# Mutating a minibinder against a Schlafen group 3-like helicase domain

The site on this target posed a problem of mixed chemistry. Built largely from loops, it set proline, leucine, isoleucine and aromatic side chains among lysines, arginines and glutamates, so a binder had to cover nonpolar surface while accommodating charges of both signs. The target was a Schlafen group 3-like DNA/RNA helicase domain-containing protein from Lachnospiraceae, possibly a single domain of it, and the binder was a helical minibinder of 85 residues. All structures and outcomes came from comparing predicted interfaces, and none was measured.

Target sequence: MILKYILIFSKFEKDMYRKETEVGLSRMVAGYAWPWISKKDQTKKDIEIQGIKRKWNHCTEGWVHTPEAIDEVGCIHSIQGYDLNYAFVILGKDIGYDKNTKQIIVRKELYFDQNGKRSTTYEQLLEYIKNIYYVLMTRGIKGTFLYVCDDDLREYLSQYIEVEN

Starting binder sequence: SIVTMEELIKEVKEIFEQLEDRKDVIAYEFLKNMLKMLEFNEDDNDKEVIEDLIDKAEAALENASTKLKDLVKELLEKLKELYNQ

Computed backbone of the complex, before any changes:
């Protein structure tokens, strides 16, 4: 089982498409780090990383098997109950690392939950966001590739996770 | 005077365009996403969205640099005025 991180988003995207061609069920997924503006306006893109734009899943039920899925980004609800061959997981700036306290941190101001309720305490939000990423990172039965948006978190994780060149 | 969604969007755009200082990456990301949320809801005046942005602005204020603190405070006050209309 592969676990690696990728530094360049265009490579992250290209490798995801390559795995789809090779074995199928290769999907890009993320935590709730971007507002879902394409929900009301299908001409909009929700996620922009290094100049590349993608939209959130157009649906949640059955999303993994839709023809549009390869070009979209899934959330925890759109991949729940499905096994993927490869999960390409974006760790957004909702989750980070504080070098001074040496702890994983979360950022309420960059967290966009769509379930109608928000965590009321920092500790509740921390546990919830960590669980979202745990679920996303365990969906790929053949492997997981990470793109880490937070620089300090990426540096921290690089001690334990090998880079994919 | 009465704060409108359109005037708040214009102010956030002007602040964002004039800030060349990239050292506060989190505040920049917050302002970028705040603008998206405001523009997405311009015609809607959804108080639940405005309340969420108030909560986020308060969180952003705790971590903002000295330069950005006054700007975030100003935006926060305008969000509160908009919420109470």
């Amino acid at each position: 089982m592969i676990l690696k991180y990728i530094l360049i988003f265009s490579k992250f995207e290209k490798d995801m498409y390559r795995k789809e061609t090779e074995v199928g069920l290769s999907r890009m997924v993320a935590g709730y780090a971007w507002p879902w503006i394409s929900k009301k306006d299908q001409t909009k893109k929700d996620i922009e990383i290094q100049g590349i734009k993608r939209k959130w899943n157009h649906c949640t039920e059955g999303w993994v098997h839709t023809p549009e899925a390869i070009d979209e980004v899934g959330c925890i609800h759109s991949i729940q109950g499905y096994d993927l061959n490869y999960a390409f997981v974006i760790l957004g700036k909702d989750i980070g690392y504080d070098k001074n306290t040496k702890q994983i941190i979360v950022r309420k101001e960059l967290y966009f939950d769509q379930n109608g309720k928000r965590s009321t305490t920092y500790e509740q939000l921390l546990e919830y966001i960590k669980n979202i990423y745990y679920v996303l990172m365990t969906r790929g039965i053949k492997g997981t590739f990470l793109y880490v948006c937070d620089d300090d978190l990426r540096e921290y994780l690089s001690q334990y996770i090998e880079v994919e060149n | 005077s009465i704060v409108t969604m359109e005037e708040l969007i214009k102010e956030v755009k002007e602040i964002f365009e004039q800030l060349e200082d990239r050292k506060d990456v989190i505040a920049y990301e917050f302002l970028k996403n705040m603008l998206k949320m405001l523009e997405f809801n311009e015609d809607d005046n959804d108080k639940e969205v405005i309340e969420d942005l108030i909560d986020k602005a308060e969180a952003a204020l705790e971590n903002a640099s000295t330069k950005l603190k006054d700007l975030v405070k100003e935006l926060l006050e305008k969000l509160k005025e908009l919420y109470n209309q």

In the starting model, the binder's second helix ran past target Lys93, Arg107 and Leu110, over Pro35 and Phe112, and on to Ile37 and Lys40. Its third helix lay against the target loop from Lys108 to Phe112 and reached Arg118. Each variant was made from the running best and compared with it.

## Variant 1: E51R

The first mutation reversed the charge of binder Glu51, a third-helix residue that only grazed target Arg118. It was predicted to be harmless and was not kept. Arg51 found no steady partner, suggesting that the position lay too far out for its charge to matter.

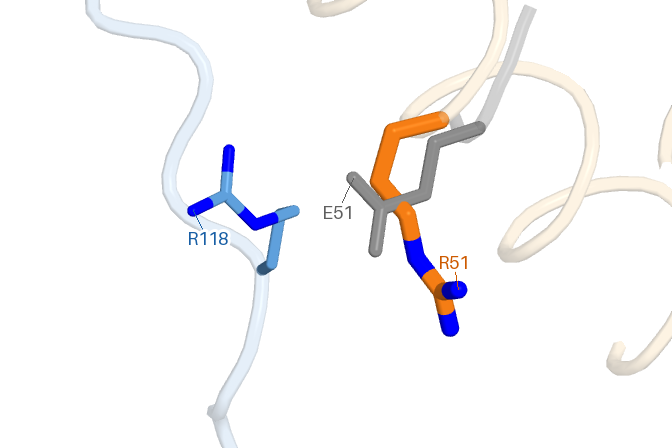
E51R beside target Arg118, with the old side chain in gray, the new one in orange and target residues in blue, as in all close-ups. Throughout, dashed lines are the polar contacts of just the one model drawn; the text goes by what most predictions agree on, which may be fewer bonds.

## Variant 2: I26L, F30L and K56E

In the binder's second helix, Ile26 rested on target Arg107 and Leu110, and Phe30 brushed Glu109 and Leu110. In its third, Lys56 lay against target Glu109 and Phe112 and hydrogen-bonded to the backbone of Tyr111.

The triple variant scored far below the running best and was discarded, with no reliable placement on the target. Glutamate at binder position 56 could not donate that hydrogen bond and would have faced another acid, a plausible cause, although the leucines could also have contributed.

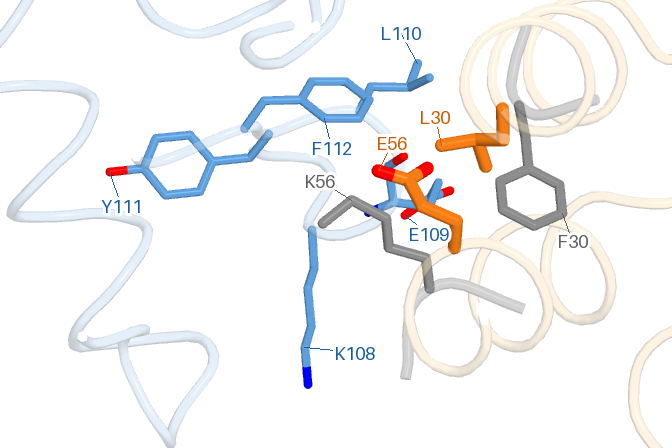
K56E and F30L, overlaid on the earlier design's pose, with target residues Lys108 through Phe112.

## Variant 3: N63R

Binder Asn63, in the loop after the third helix, made only glancing contact with target Glu109. Arginine here was predicted to be helpful, and N63R entered the running best.

The longer side chain formed a salt bridge with target Glu109 and packed against Arg107. This brought like charges close together, but guanidinium groups can tolerate each other when an acid is nearby, and the salt bridge probably outweighed the repulsion.

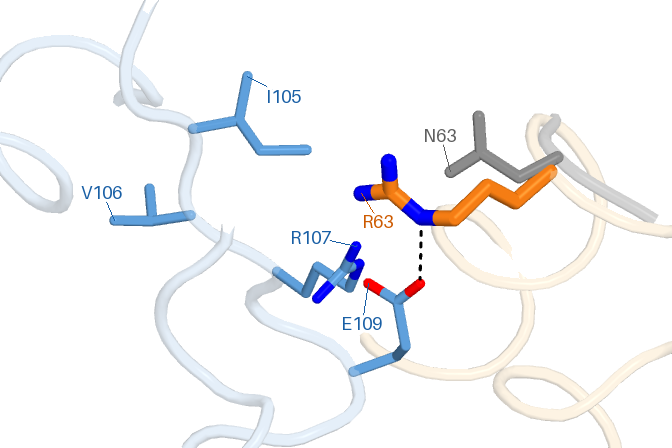
N63R with target Ile105, Val106, Arg107 and Glu109.

## Variant 4: N41W

Tryptophan replaced binder Asn41, which hydrogen-bonded from the second helix to target Lys40. The variant scored about level with the running best and was set aside. The indole made no lasting target contact, while binder Lys36 picked up packing on target Pro35. The asparagine's hydrogen bond was apparently dispensable.

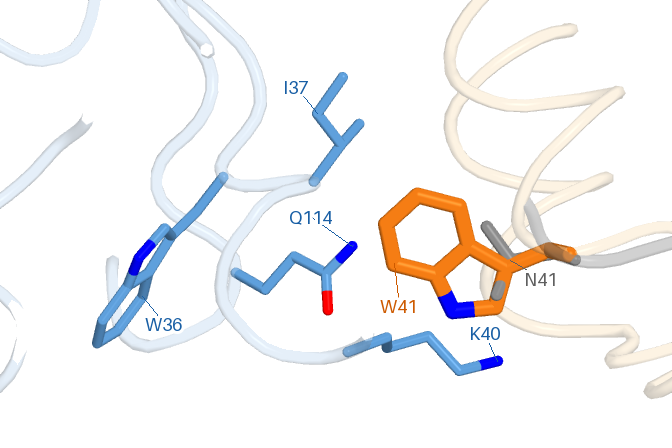
N41W with target Trp36, Ile37, Lys40 and Gln114.

## Variant 5: F40R

Binder Phe40, in the second helix, packed on target Ile37 and Lys44 in the running best. Its mutation to arginine was predicted to be very harmful and was rejected.

The model no longer settled on a trustworthy complex. A likely reason was that a ring suited to covering isoleucine had given way to a flexible cation in a lysine-rich neighborhood.

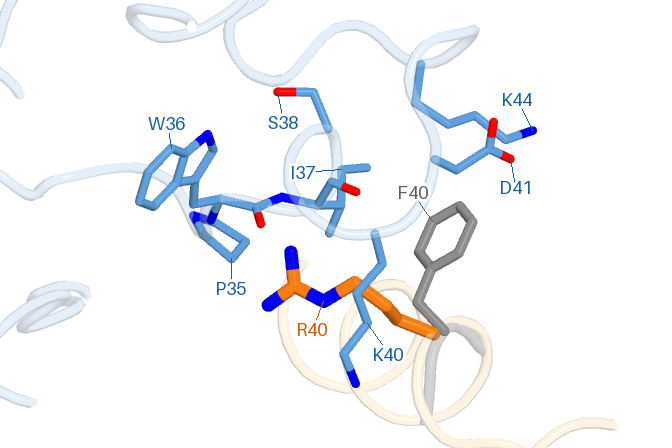
F40R, overlaid on the earlier design's pose, with target Pro35, Ile37, Lys40, Asp41 and Lys44.

## Variant 6: K56M

This mutation gave binder Lys56 a neutral replacement of similar length. The lysine had packed on target Glu109 and Phe112 and donated a hydrogen bond to the Tyr111 backbone.

K56M scored far below the running best, produced no dependable pose and was dropped. Methionine could imitate the lysine's hydrocarbon stem but not its ammonium group, which pointed to the charged, hydrogen-bonding tip as the essential part.

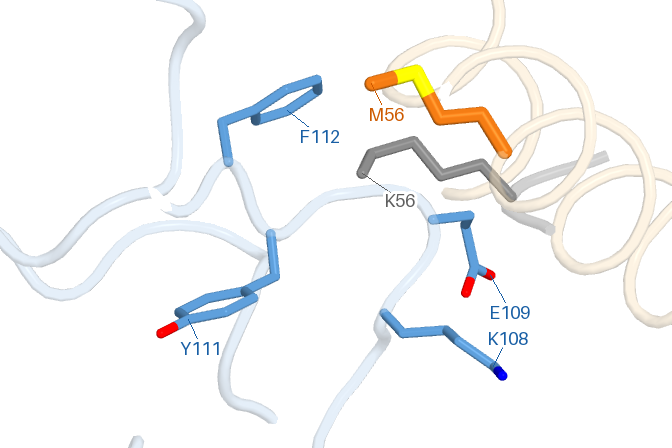
K56M, overlaid on the earlier design's pose, with target Lys108, Glu109, Tyr111 and Phe112.

## Variant 7: F40Y

A hydroxyl was added to binder Phe40, the ring lying on target Ile37 and Lys44. The change was predicted to be helpful and was carried forward.

Tyr40 kept the contact with target Ile37 and now leaned on Lys40 in place of Lys44, while binder Lys36 gained packing on target Pro35. No hydrogen bond from the hydroxyl appeared. Tyrosine may have preserved the ring's fit while offering a more polar edge to its charged surroundings.

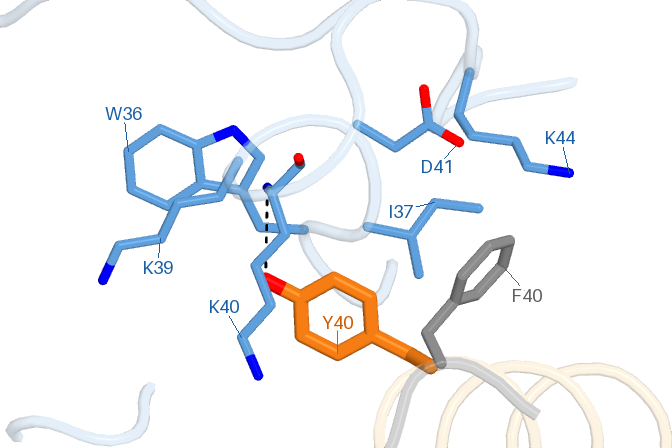
F40Y with target Trp36, Ile37, Lys39, Lys40, Asp41 and Lys44.

## Variant 8: A60L

Binder Ala60, in the third helix, had just a methyl group to set against target Glu109. With leucine there, the variant scored above the running best and replaced it.

Leu60 packed on the same glutamate, while binder Phe30 and Ala59 lost their contacts with it. The larger side chain probably covered the glutamate's methylene groups better, taking over from its neighbors.

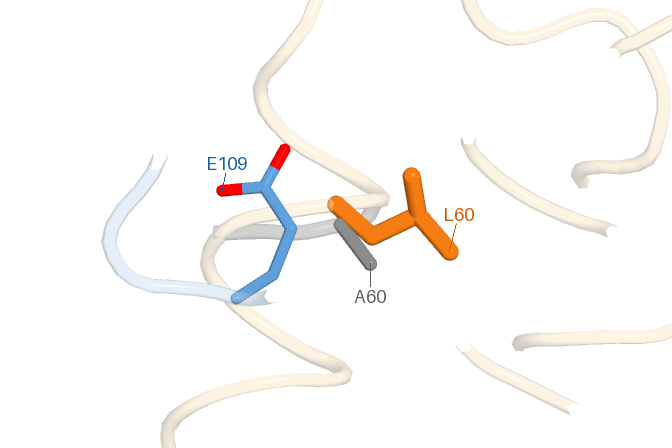
A60L with target Glu109.

## Variant 9: E20D, K36A and N41D

Binder Glu20 sat in a loop with no steady target contact. In the second helix, Lys36 packed on target Pro35 and Ile37 and hydrogen-bonded to the Asp46 backbone, and Asn41 skimmed target Lys40. Together the mutations were predicted to be helpful, and all three joined the running best.

Binder Ala36 retained only the contact with target Ile37, Asp41 still just skimmed target Lys40, and Asp20 stayed clear. The contacts did not explain the gain. A more negative second helix may have suited the nearby target lysines, but no single mutation could be credited.

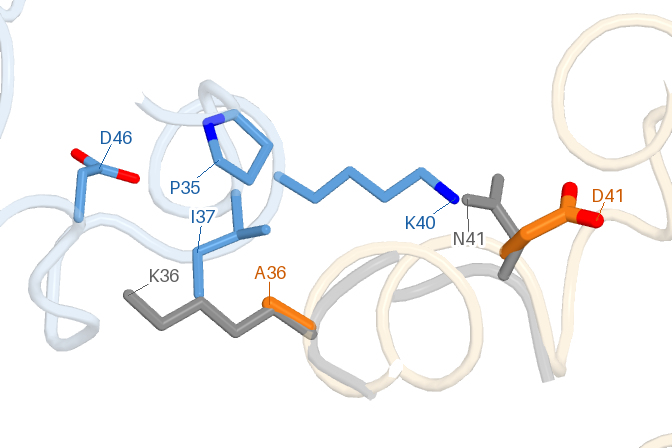
K36A and N41D with target Pro35, Ile37, Lys40 and Asp46.

## Variant 10: M5I

Binder Met5, in the first helix, had no steady contact with the target. The isoleucine variant scored below the running best and was not kept.

Ile5 also lay away from the interface. Elsewhere, binder Ile26 gained contact with target Glu109, but binder Arg63 slipped off target Arg107, and a backbone hydrogen bond that binder Tyr40 had by then formed with target Lys40 was lost. The β-branched side chain may have disturbed the packing of the binder's helices.

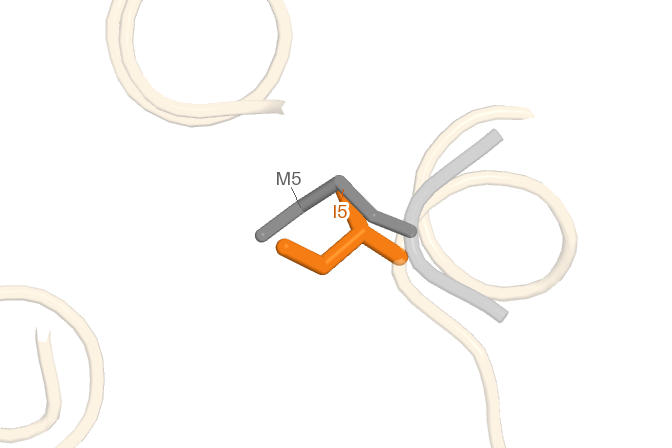
M5I, with no target residue near enough to be drawn.

## Variant 11: E11K

This mutation reversed the charge of binder Glu11, another first-helix residue out of the target's reach. It was predicted to be harmful and was discarded.

Lys11 made no steady contact either. Binder Ile26, Phe30 and Ala59 gained packing on target Glu109, while binder Tyr40 lost its backbone hydrogen bond. The effect seemed indirect, perhaps from added positive charge facing a basic site.

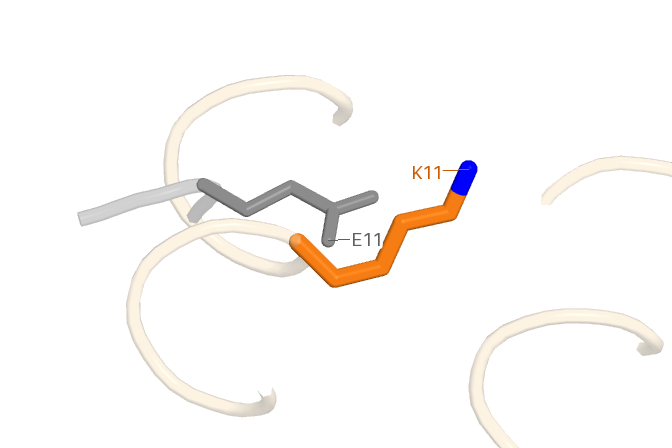
E11K, with no target residue within drawing range.

## Variant 12: D55N

Binder Asp55 formed a salt bridge from the third helix to target Lys108. Replacing its carboxylate with an amide was predicted to be harmless, and the running best stayed as it was. Asn55 hardly reached the lysine, so the bridge evidently added little, as is common for ion pairs exposed to water.

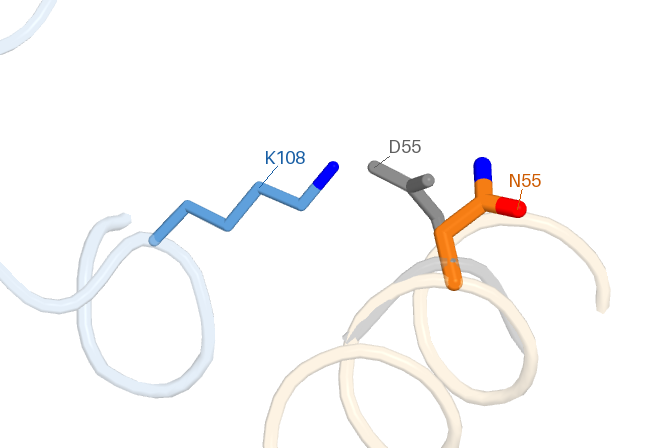
D55N with target Lys108.

## Variant 13: Y40W

Tryptophan enlarged the ring of binder Tyr40, which packed on target Ile37 and Lys40 and made a backbone hydrogen bond to the latter. This variant scored below the running best, so tyrosine stayed.

Trp40 kept all of those contacts, leaving the decline without a clear explanation. The bulkier indole may have fitted less well than a single ring.

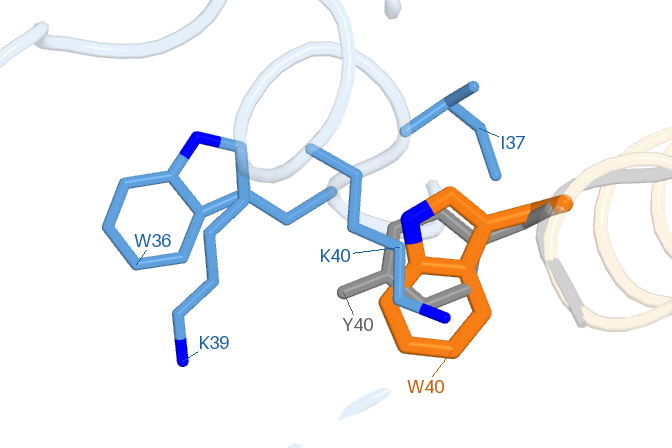
Y40W with target Trp36, Ile37, Lys39 and Lys40.

## Variant 14: I2R, E48D and D70K

None of these binder residues touched the target steadily: Ile2 lay near the N terminus, Glu48 in the third helix and Asp70 in the fourth. The combination was predicted to be harmful and was rejected.

The replacements made no steady contacts either. Binder Glu29 gained a hydrogen bond to target Trp34, and binder Ile26 and Phe30 met target Glu109, but binder Tyr40 again lost its backbone hydrogen bond. As with E11K, the binder had become more positive, though the individual effects could not be separated.

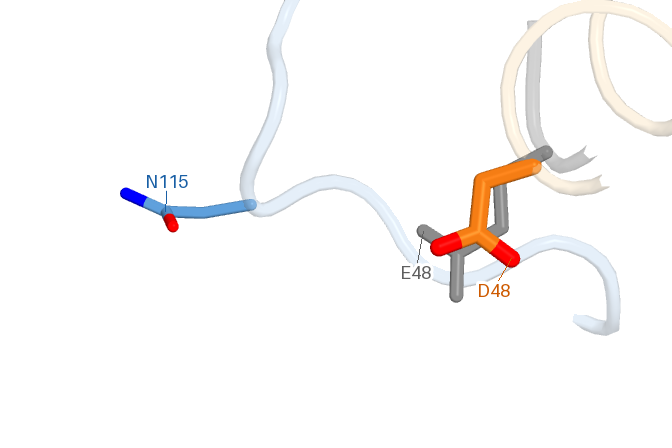
E48D with target Asn115.

## Variant 15: F16M, L19I and A27G

Binder Phe16 in the first helix, Leu19 in the following loop and Ala27 in the second helix all lacked steady target contacts. Mutated together, they scored about the same as the running best and were not adopted.

The new residues also stayed off the target. Binder Ala59 gained packing on target Lys108 and binder Arg63 lost it on target Arg107, apparently an even trade.

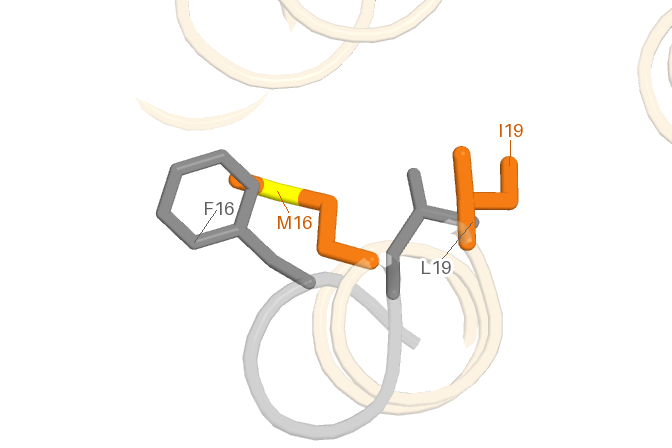
F16M and L19I, with no target residue close enough to be shown.

## Variant 16: K56M

Methionine was now placed at binder position 56 in the updated running best, where lysine still contacted target Glu109 and Phe112 and hydrogen-bonded to the Tyr111 backbone. It was predicted to be very harmful and was dropped.

This time the contacts could be read: Met56 kept the packing but lost the hydrogen bond. Binder Ile26 shifted from target Leu110 to Lys93, and binder Phe30 moved onto target Glu109 and Leu110. The salt bridge from binder Lys32 to target Glu48 disappeared, as did the backbone hydrogen bond of binder Tyr40. The lysine's tip seemed to hold the wider interface in register.

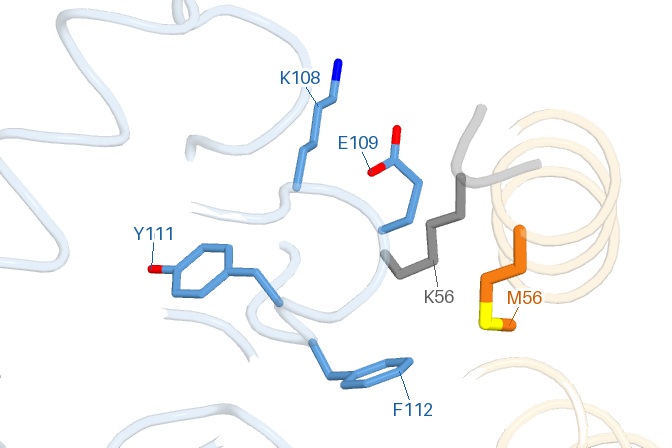
K56M with target Lys108, Glu109, Tyr111 and Phe112.

## Variant 17: L60F

Binder Leu60, resting on target Glu109, was exchanged for phenylalanine. The mutation was predicted to be harmless but brought no gain, and leucine was retained.

Phe60 covered the same glutamate. Binder Phe30 and Ala59 gained contacts with target Glu109 and Lys108, respectively, while binder Ala36 left target Ile37. The position appeared to reward more bulk than alanine offered, with no further benefit beyond leucine.

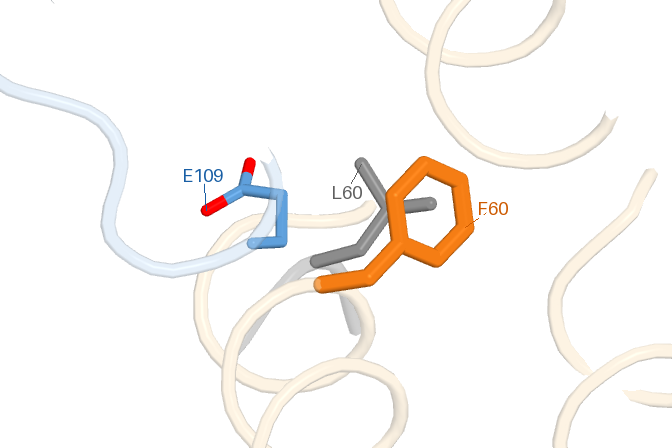
L60F with target Glu109.

## Variant 18: E29S

Binder Glu29, which packed on target Leu110 from the second helix, was shortened to serine. The variant scored below the running best and was not kept.

Ser29 still touched the leucine, so the contacts gave no clear cause. Serine's weaker helix propensity, or the loss of an acid near target Lys93, may have been responsible.

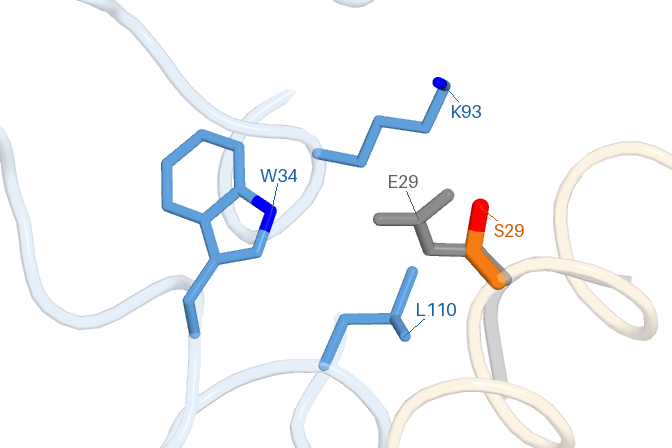
E29S with target Trp34, Lys93 and Leu110.

## The resulting design

The overall best was variant 9, carrying E20D, K36A, F40Y, N41D, A60L and N63R. It scored far above the starting design, and its interface was predicted with confidence.

Final binder sequence: SIVTMEELIKEVKEIFEQLDDRKDVIAYEFLKNMLAMLEYDEDDNDKEVIEDLIDKAEALLERASTKLKDLVKELLEKLKELYNQ

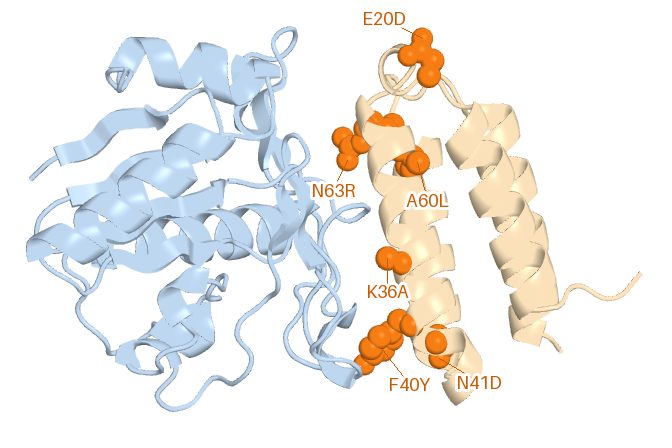
The whole final complex, with the target in pale blue, the binder in pale orange and side chains that differ from the start as orange spheres.

## What this target wanted from a binder

The predictions depended most clearly on binder positions 56 and 40. At 56 they favored lysine, lying across target Glu109 and Phe112 and donating a hydrogen bond to the Tyr111 backbone. At 40 they favored an aromatic ring against target Ile37 and Lys40, with tyrosine ahead of phenylalanine and tryptophan. Around target Glu109, they preferred leucine or phenylalanine at binder position 60 and a salt-bridging arginine at 63, and beside target Leu110 they preferred glutamate to serine at binder position 29.

Binder Val25 and Ile26 covered target Lys93, Arg107 and Leu110, and binder Asn33 and Met37 covered target Pro35 and Phe112, although none was mutated alone. Binder Lys32 and Asp44 paired with target Glu48 and Lys40, likewise untested. Binder positions 41, 51 and 55 tolerated the changes tried.

The predictions argued most strongly against removing the binder's Lys56 or putting arginine at its position 40. They also disfavored M5I and both variants that added positive charge away from the interface, so distance from the target did not make a mutation safe.